Side-chain swaps in a minibinder against a DNA-binding response regulator

The target, a DNA-binding response regulator: MRILVVEDPPEWAETVSRHVAGLGHDVHTCGTLHDALDRIRREPPQILVSGAPLPDGDMLAHIAALHRAFPTMGIIVLTANVRITTQLQGMSDGADHYLIKPVQLPLLAVTLSALERRLVTASPAPPQPGDWTLDVESRQLRSAQGEQVSLTAKESIVMASLIQSPKFPISHKRLSQILGYPEVIYDKHRIDALLYRVRKKLATIHGTPMQIRNIYSEGSLLVLRDISVRLAARACPSRA

The starting binder, 71 residues long: MRSYPITEESVVIVQQLQNFGTNDDVRMFLRLSESENVHELYYVLRVESDPGDPRVREVIALFEAEIERRS

This is the structural model for those sequences.
């Protein structure tokens, strides 16, 4: 893959670049935000790996615009700020991954590999109209192109809850209440197992446009990539 | 199991490993990691994660398999 690494200082950028090139990628580097934005506009990389902050600004302030302008570009942010890794992870207009500094190069390698698989299995076809619908009554998650994912009743309730909370994580205790479990019988294992099954089903979708991310200490959030998802208009929320 | 200091960074890393969709990604991470780092993250995973979570148990098993492979 063509990868742009944006880091400062130059020694670290070279270390990351050598590691990434050793994985078989075509790697270019630069050290500043403005140089990076110029290069991206002229020839967008398939994956951007960027430190934040940079000497001349903060790449985080540009991620949403880059995501809109280049919807197929993968974005990995490297940050020393633990709060950023937990607060921005899973935002629909954010980076694909936020990795904590000091970055473990094995973690970067695996993250790149996972992102590459998603980007390669994404069709070279034009971006699809990004309309997905959850029909809670039929328990089907459908794309405008006819892709379908079948959910169980409880899986459908979890997805509906996440769809209705697009900017805010839902705690696992709150998900238990939405599923109708009394507080006295709250079972974290049951909720974790349910989320695990939903994640696996969403991972079968080409290009992985929907992901459930665990936001440390806050709960679960549905992350969307270049799509929208809504409940079916006729599905008055099935309480099934 | 050797004990290690638990840092916010190490907790974030074990959470990120749990969020990979495939076990092969976790195996590759472990294969590429230095032994001391594998043992440190294993300790953090065992202390900070809920063993009742099926994904946590799955990731613990992957760590244990890699530790055994290296021994």
């Amino acid at each position: 893959m063509r990868i742009l690494v944006v880091e400062d200082p130059p020694e670290w950028a070279e270390t990351v670049s050598r590691h990434v090139a050793g994985l078989g990628h075509d790697v270019h580097t630069c050290g500043t935000l403005h140089d990076a934005l110029d290069r991206i506009r002229r020839e967008p990389p398939q994956i951007l790996v960027s430190g934040a902050p940079l000497p001349d600004g903060d790449m985080l302030a540009h991620i949403a615009a880059l995501h809109r302008a280049f919807p197929t570009m993968g974005i990995i942010v490297l940050t020393a700020n633990v709060r950023i890794t937990t607060q921005l992870q899973g935002m629909s207009d954010g980076a694909d991954h936020y990795l904590i500094k000091p970055v473990q190069l094995p973690l970067l390698a695996v993250t790149l590999s996972a992102l590459e698989r998603r980007l390669v299995t994404a069709s070279p076809a034009p971006p699809q109209p990004g309309d997905w619908t959850l029909d809670v009554e039929s328990r089907q998650l459908r794309s405008a192109q006819g892709e379908q994912v079948s959910l169980t009743a409880k899986e459908s309730i979890v997805m509906a809850s996440l769809i209705q909370s697009p900017k805010f994580p839902i705690s696992h205790k709150r998900l238990s209440q939405i599923l109708g479990y009394p507080e006295v019988i709250y079972d974290k294992h049951r909720i974790d197992a349910l989320l695990y099954r939903v994640r696996k089903k969403l991972a079968t979708i080409h290009g992985t446009p929907m992901q459930i991310r665990n936001i440390y200490s806050e709960g679960s959030l549905l992350v969307l990539r270049d799509i929208s998802v809504r409940l079916a208009a006729r599905a008055c929320p099935s309480r099934a | 199991m050797r004990s290690y200091p638990i840092t916010e960074e190490s907790v974030v890393i074990v959470q990120q490993l749990q969020n990979f969709g495939t076990n092969d990604d976790v195996r590759m991470f472990l294969r590429l990691s230095e032994s001391e780092n594998v043992h440190e993250l294993y300790y953090v995973l065992r202390v900070e994660s809920d063993p009742g979570d099926p994904r946590v148990r799955e990731v613990i098993a992957l760590f244990e398999a890699e530790i055994e492979r290296r021994s």

The site centres on a target helix bearing Pro106, Leu107 and Val110, and a strand bearing Tyr98 and Ile100. Polar target residues, including Gln104 and Arg117, border this largely hydrophobic surface. The starting binder lays its first helix against the strand and its second against the target helix, while the loop between them and the third helix add further contacts.

All structures, and the score behind each outcome, are computed predictions and not laboratory measurements. Each mutant carries one or more swaps in the binder and is compared with the template, the best design up to that point.

1. What does Q16M/N19E/F20Y/F29K do to the starting design? The modelled interaction gets far weaker, and the template stays. In the template, binder Gln16 hydrogen-bonds to the backbone of target Tyr98, binder Phe20 rests on target Leu107, Val110, Thr111 and Ala114, and binder Phe29 covers target Pro106 and Leu107. Binder Asn19 has no consistent partner. The mutant cannot be placed reliably, so its contacts are unknown. Methionine lacks glutamine's hydrogen-bonding amide, and lysine brings a charge to a nonpolar patch. Either could hurt, but no single swap can be blamed.

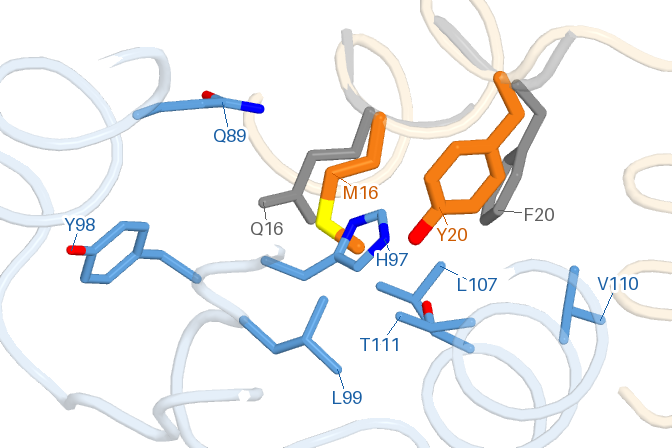
F20Y and Q16M are laid onto the template's pose near target Gln89, His97, Tyr98, Leu107 and Val110, with old side chains gray, new ones orange and target residues blue. Here and below, any dashes link polar atoms that lie close in one sampled model; a bond that most other predictions lack is treated as absent in the text.

2. How does I13A/F29N/L41E/P54A fare? It brings a large predicted loss and is set aside. Before the swaps, binder Ile13 sits against target Ile100, Gln104 and Leu107, sharing that leucine with binder Phe29. Binder Leu41 only grazes target Gln104, and binder Pro54 makes no lasting contact. No trustworthy arrangement emerges for the mutant. A plausible reading is that small alanine and polar asparagine strip hydrophobic surface from the first two helices at once, although the four effects cannot be separated.

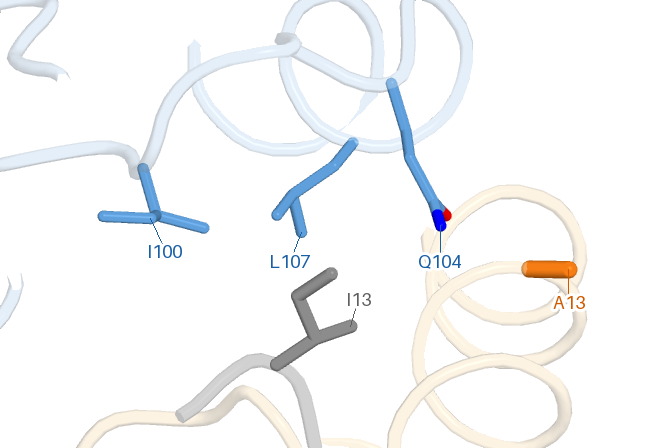
I13A is laid onto the template's pose beside target Ile100, Gln104 and Leu107.

3. What follows from E8D/E9D/L32F? This mutant is far inferior by the score, so the starting design remains the template. Binder Glu8 and Glu9, in the first helix, lie against target Val82 and Ile100 respectively, and binder Leu32, in the second, meets target Pro106. Where the mutant sits is uncertain. Aspartate keeps glutamate's charge but is one carbon shorter and less favorable in a helix, so it may cost reach or helix stability. This mutant alone cannot distinguish that from an effect of the new ring.

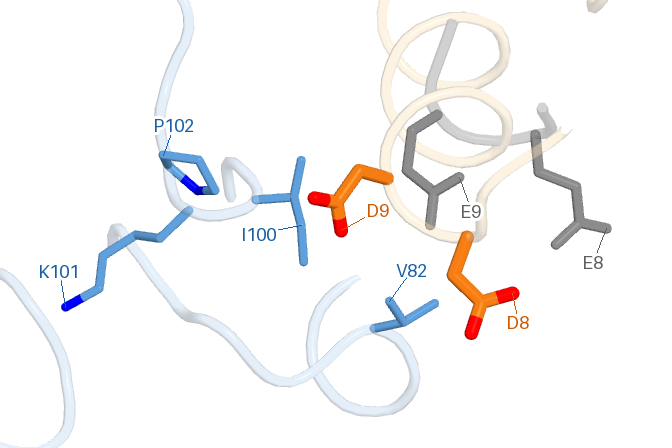
E9D and E8D are shown with target Val82, Ile100, Lys101 and Pro102.

4. What happens with G21L? The modelled interaction gets stronger, and this mutant becomes the template. Binder Gly21, in the loop after the first helix, has no side chain and no regular contact, whereas leucine reaches target Val110. The binder also shifts: its Phe20 leaves target Leu107 and Val110 and meets target Gln89, while its Gln16 settles against target Leu99. The gain belongs to this one swap and probably reflects added hydrophobic contact with the valine, though the rearrangement may contribute too.

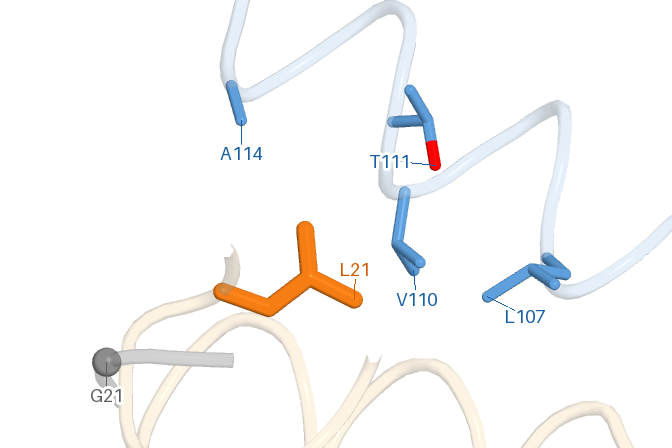
G21L is shown with target Leu107, Val110, Thr111 and Ala114.

5. How does F29W compare with the template? It gives a large predicted loss, and phenylalanine is kept. Binder Phe29, in the second helix, lies across target Pro106, Leu107 and Val110. Tryptophan touches the same residues and adds a hydrogen bond to target Gln104, but the binder moves on the target. The larger ring may fit only by displacing its surroundings, a cost that the extra hydrogen bond apparently does not repay.

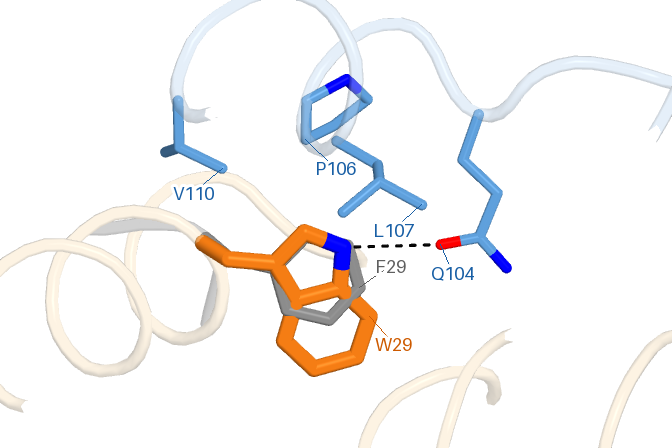
F29W appears beside target Gln104, Pro106, Leu107 and Val110.

6. What is the effect of V12L? The predicted interaction is essentially unchanged, and the template keeps valine. Binder Val12, in the first helix, contacts target Thr85 and Ile100. Leucine retains Ile100 and trades Thr85 for target Val82. Elsewhere, binder Gln16 gains a hydrogen bond to target Thr111, and binder Ile13 loses touch with target Ile100. There seems to be room for the longer aliphatic side chain, with the contacts won and lost roughly cancelling.

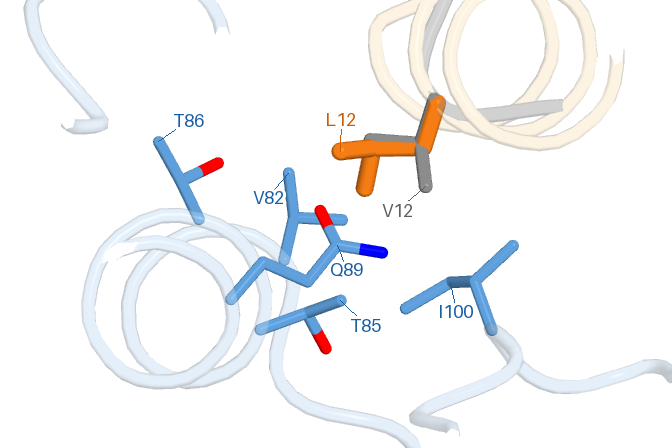
V12L is shown near target Val82, Thr85 and Ile100, with the old binder laid onto the new pose.

7. Where does D25E leave the design? The modelled interaction gets weaker, so the swap is dropped. Binder Asp25, in the second helix, forms a salt bridge with target Arg117. Glutamate preserves the bridge, hydrogen-bonds to target Ser113 and the backbone of target Ala114, and leans on that alanine. However, binder Ile13 loses target Ile100, and binder Gln16 loses target Leu99. The longer acid may gain its local contacts at the expense of the first helix's fit against the target strand.

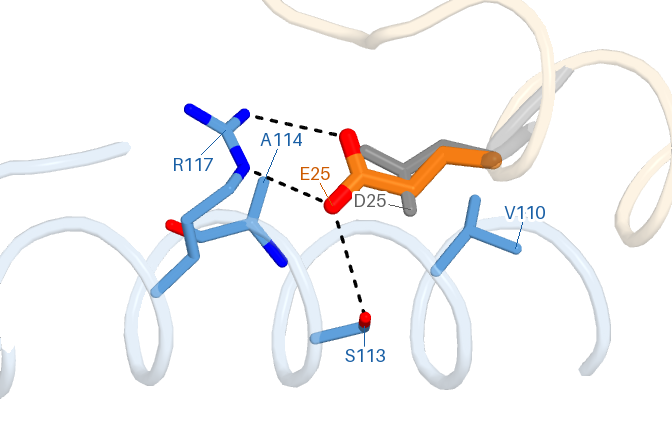
D25E is shown near target Ser113, Ala114 and Arg117, with the old binder laid onto the new pose.

8. What does L32F do by itself? By the score it is about level with the template, which stays as it is. Leucine and phenylalanine both rest on target Pro106, suggesting that either hydrophobic group can cover the proline ring. This points toward the aspartates as the trouble in mutant 3, though that mutant comes from a different template.

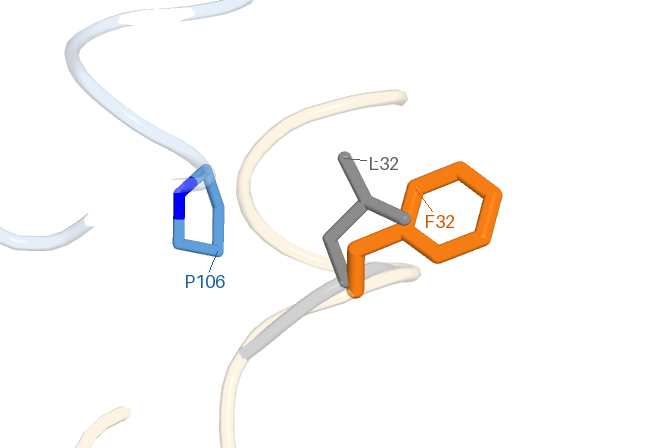
L32F is shown beside target Pro106, with the old binder laid onto the new pose.

9. How does E9Q/F20N/M28E turn out? It yields a predicted gain, and all three swaps enter the template. Binder Gln9 lies on target Ile100 as the glutamate does, and binder Glu28 keeps methionine's contact with target Val110, presumably through the carbon part of its side chain. In the binder's loop, Phe20 presses on target Gln89, whereas Asn20 only brushes it and target His97. Binder Gln16 also loses target Leu99. These contacts do not explain the gain, and no one swap can take the credit.

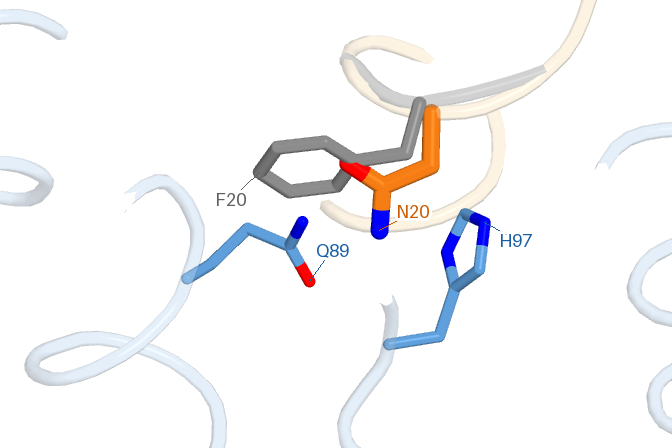
F20N is shown near target Gln89 and His97, with the old binder laid onto the new pose.

10. What comes of Q9E/I13T/N20D/L21F? The modelled interaction holds about steady, and none of the swaps is adopted. Binder position 9 stays on target Ile100. Binder Asp20 forms a salt bridge with target Arg213, and binder Phe21 extends leucine's contact with target Val110 to Leu107 and Thr111. Binder Pro54 also meets target Tyr196. On the other hand, binder Thr13 only skims target Ile100, Gln104 and Leu107, where isoleucine fits closely, and binder Val12 loses target Thr85. Gains in the loop may offset a looser first helix.

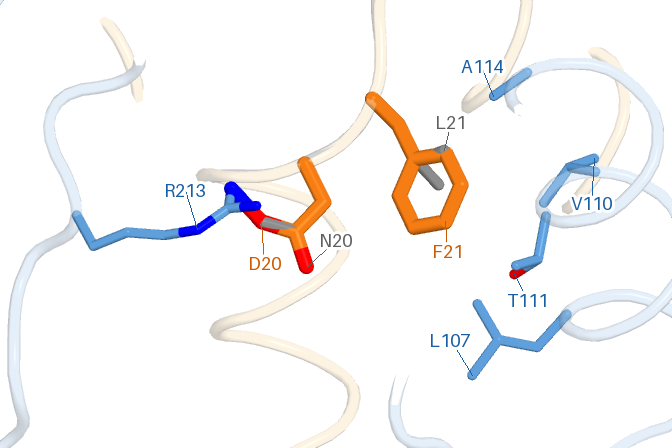
L21F and N20D are shown near target Leu107, Val110, Thr111 and Arg213, with the old binder laid onto the new pose.

11. What does E8P/Q15R/N20Q/V47T change? The mutant is superior by the score and takes over as the template. Binder Gln20 hydrogen-bonds to target Gln89 and His97 and lies against the former, while the shorter Asn20 scarcely reaches either. Binder Pro8 keeps glutamate's contact with target Val82. Binder Gln15 grazes target Thr86 and Gln177, and Arg15 grazes only the latter. Binder position 47 has no steady partner before or after. The amide's longer reach at position 20 is the most visible explanation, but it is not tested alone.

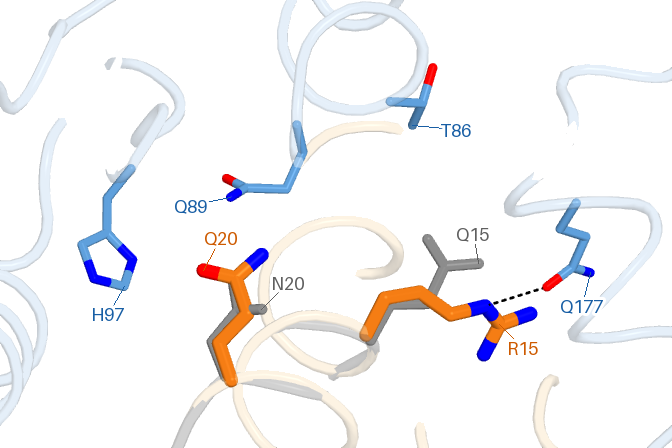
N20Q and Q15R appear with target Thr86, Gln89, His97 and Gln177.

12. How does the design respond to Q16M/S33Y/R55L/E58F? The predicted loss is large, and the template stands. Three of the replaced binder residues make only light contact: Gln16 with target Tyr98, Leu99 and Leu107, Ser33 with target Pro106, and Arg55 with target Phe168 and Arg174. Binder Glu58 rests on target Phe168. The mutant has no dependable placement, so its contacts offer no explanation. All four swaps make polar positions more hydrophobic. Q16M also occurs in mutant 1, which makes it a suspect without isolating it.

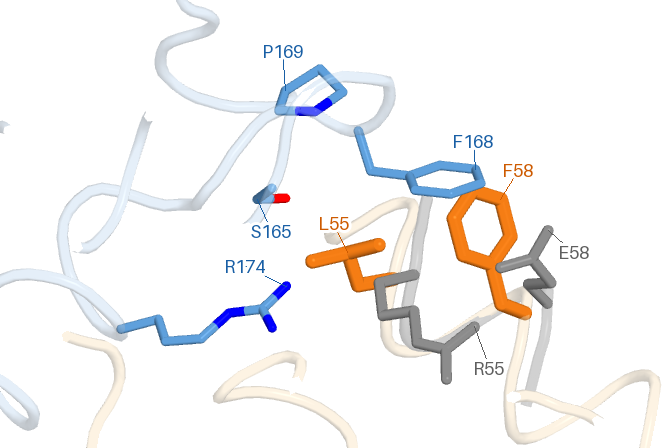
E58F and R55L are laid onto the template's pose near target Ser165, Phe168, Pro169 and Arg174.

13. What is the result of N37H? The modelled interaction weakens, and asparagine is retained. Binder Asn37, in the third helix, hydrogen-bonds to target Gln104, whereas histidine finds no stable contact. Histidine can form hydrogen bonds too, but its bulkier ring places the donor and acceptor atoms differently. The loss probably reflects the missing bond to the glutamine.

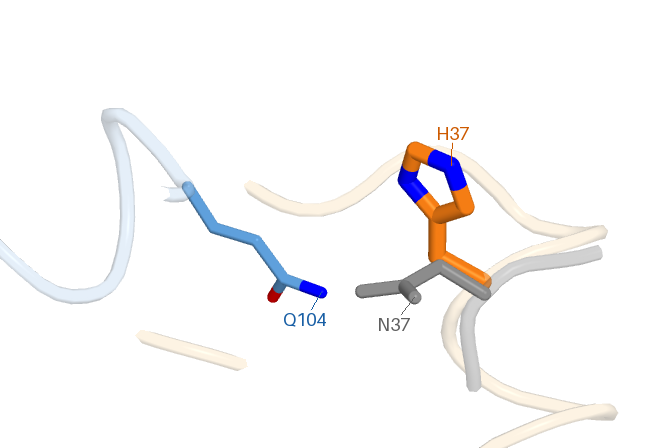
N37H is shown with target Gln104.

14. How does F29L perform? It is far inferior by the score and is not carried forward. Binder Leu29 touches target Pro106, Leu107 and Val110, just as Phe29 does, so the identity of the partners does not explain the drop. Taken with F29W, the result suggests a need for a particular size and shape: leucine may fill the space too sparsely, and tryptophan may overfill it.

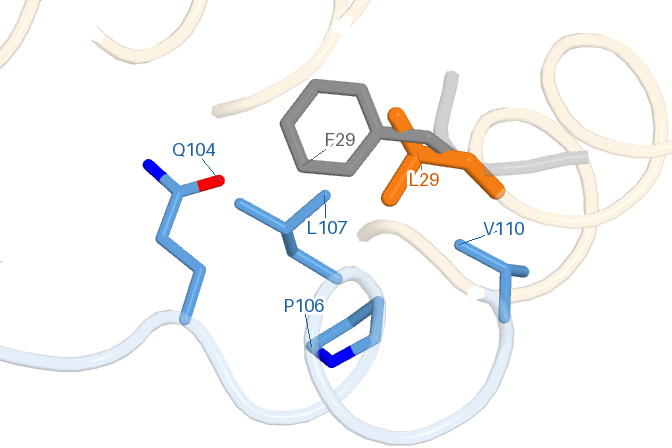
F29L appears beside target Gln104, Pro106, Leu107 and Val110.

15. What happens with L32F/L41N/D53E/E58R? The modelled interaction gets much weaker, leaving the template in place. Two faint contacts become hydrogen bonds, from binder Asn41 to target Gln104 and from binder Glu53 to target Ser171. Yet binder Asn37 loses its own bond to target Gln104, binder Arg58 gives up glutamate's contact with target Phe168, and binder Phe32 meets target Pro106 more lightly than leucine does. Asn41 may displace Asn37 from their shared partner. Since L32F alone is neutral on an earlier template, the other swaps or their combination are likelier causes.

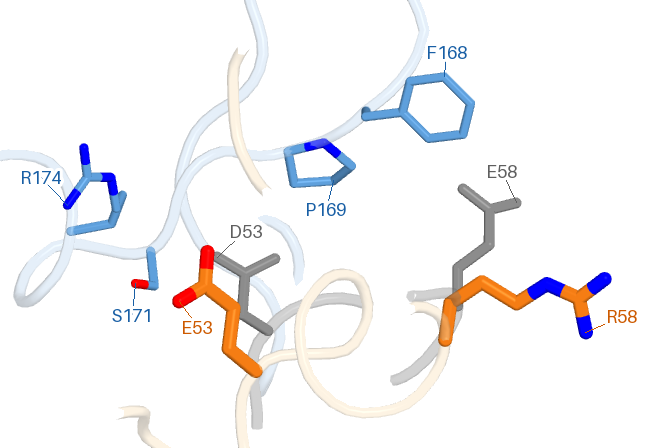
D53E and E58R are shown with target Phe168, Pro169, Ser171 and Arg174.

The best design overall is mutant 11, which differs from the start by E8P/E9Q/Q15R/F20Q/G21L/M28E/V47T. Its modelled interaction is far stronger than the starting design's, and its interface is predicted with confidence.

Its sequence: MRSYPITPQSVVIVRQLQNQLTNDDVREFLRLSESENVHELYYVLRTESDPGDPRVREVIALFEAEIERRS

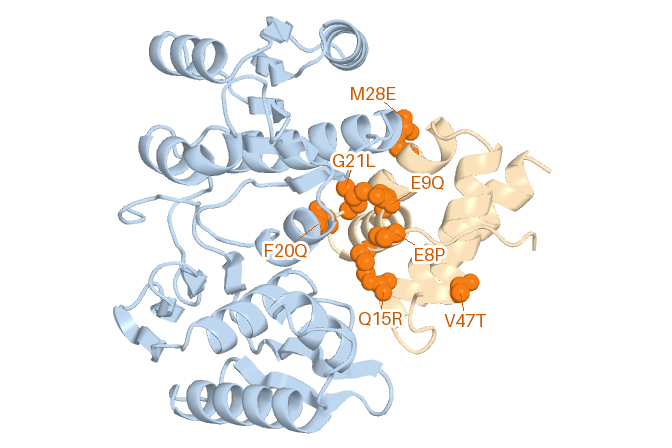
The whole final complex is shown with the target pale blue, the binder pale orange and the side chains that differ from the start as orange spheres.

Against this target, the predictions favor closely fitted hydrophobic cover for target Ile100, Pro106, Leu107 and Val110. On the binder, that means phenylalanine at position 29, leucine in place of glycine at 21, and probably a substantial aliphatic side chain such as isoleucine at 13. There is more latitude at binder position 12, which accepts valine or leucine, and at 32, which accepts leucine or phenylalanine.

Around this core, they favor polar side chains of matched length: binder Asp25 for target Arg117, binder Asn37 for target Gln104 and, less certainly, binder Gln20 for target Gln89 and His97. The final model also pairs binder Pro8 with target Val82, binder Gln9 with target Ile100, binder Glu28 with target Val110, binder Asn19 with target Arg174, binder Pro54 and Arg57 with target Glu218, and binder Glu58 with target Phe168, though none of these is tested alone.

The predictions argue against resizing binder Phe29, lengthening Asp25 or replacing Asn37 with histidine. Evidence from combined swaps also cautions against a polar residue at binder position 29, methionine at 16 and aspartates at 8 and 9. An added hydrogen bond promises no predicted gain when the fit elsewhere is disturbed.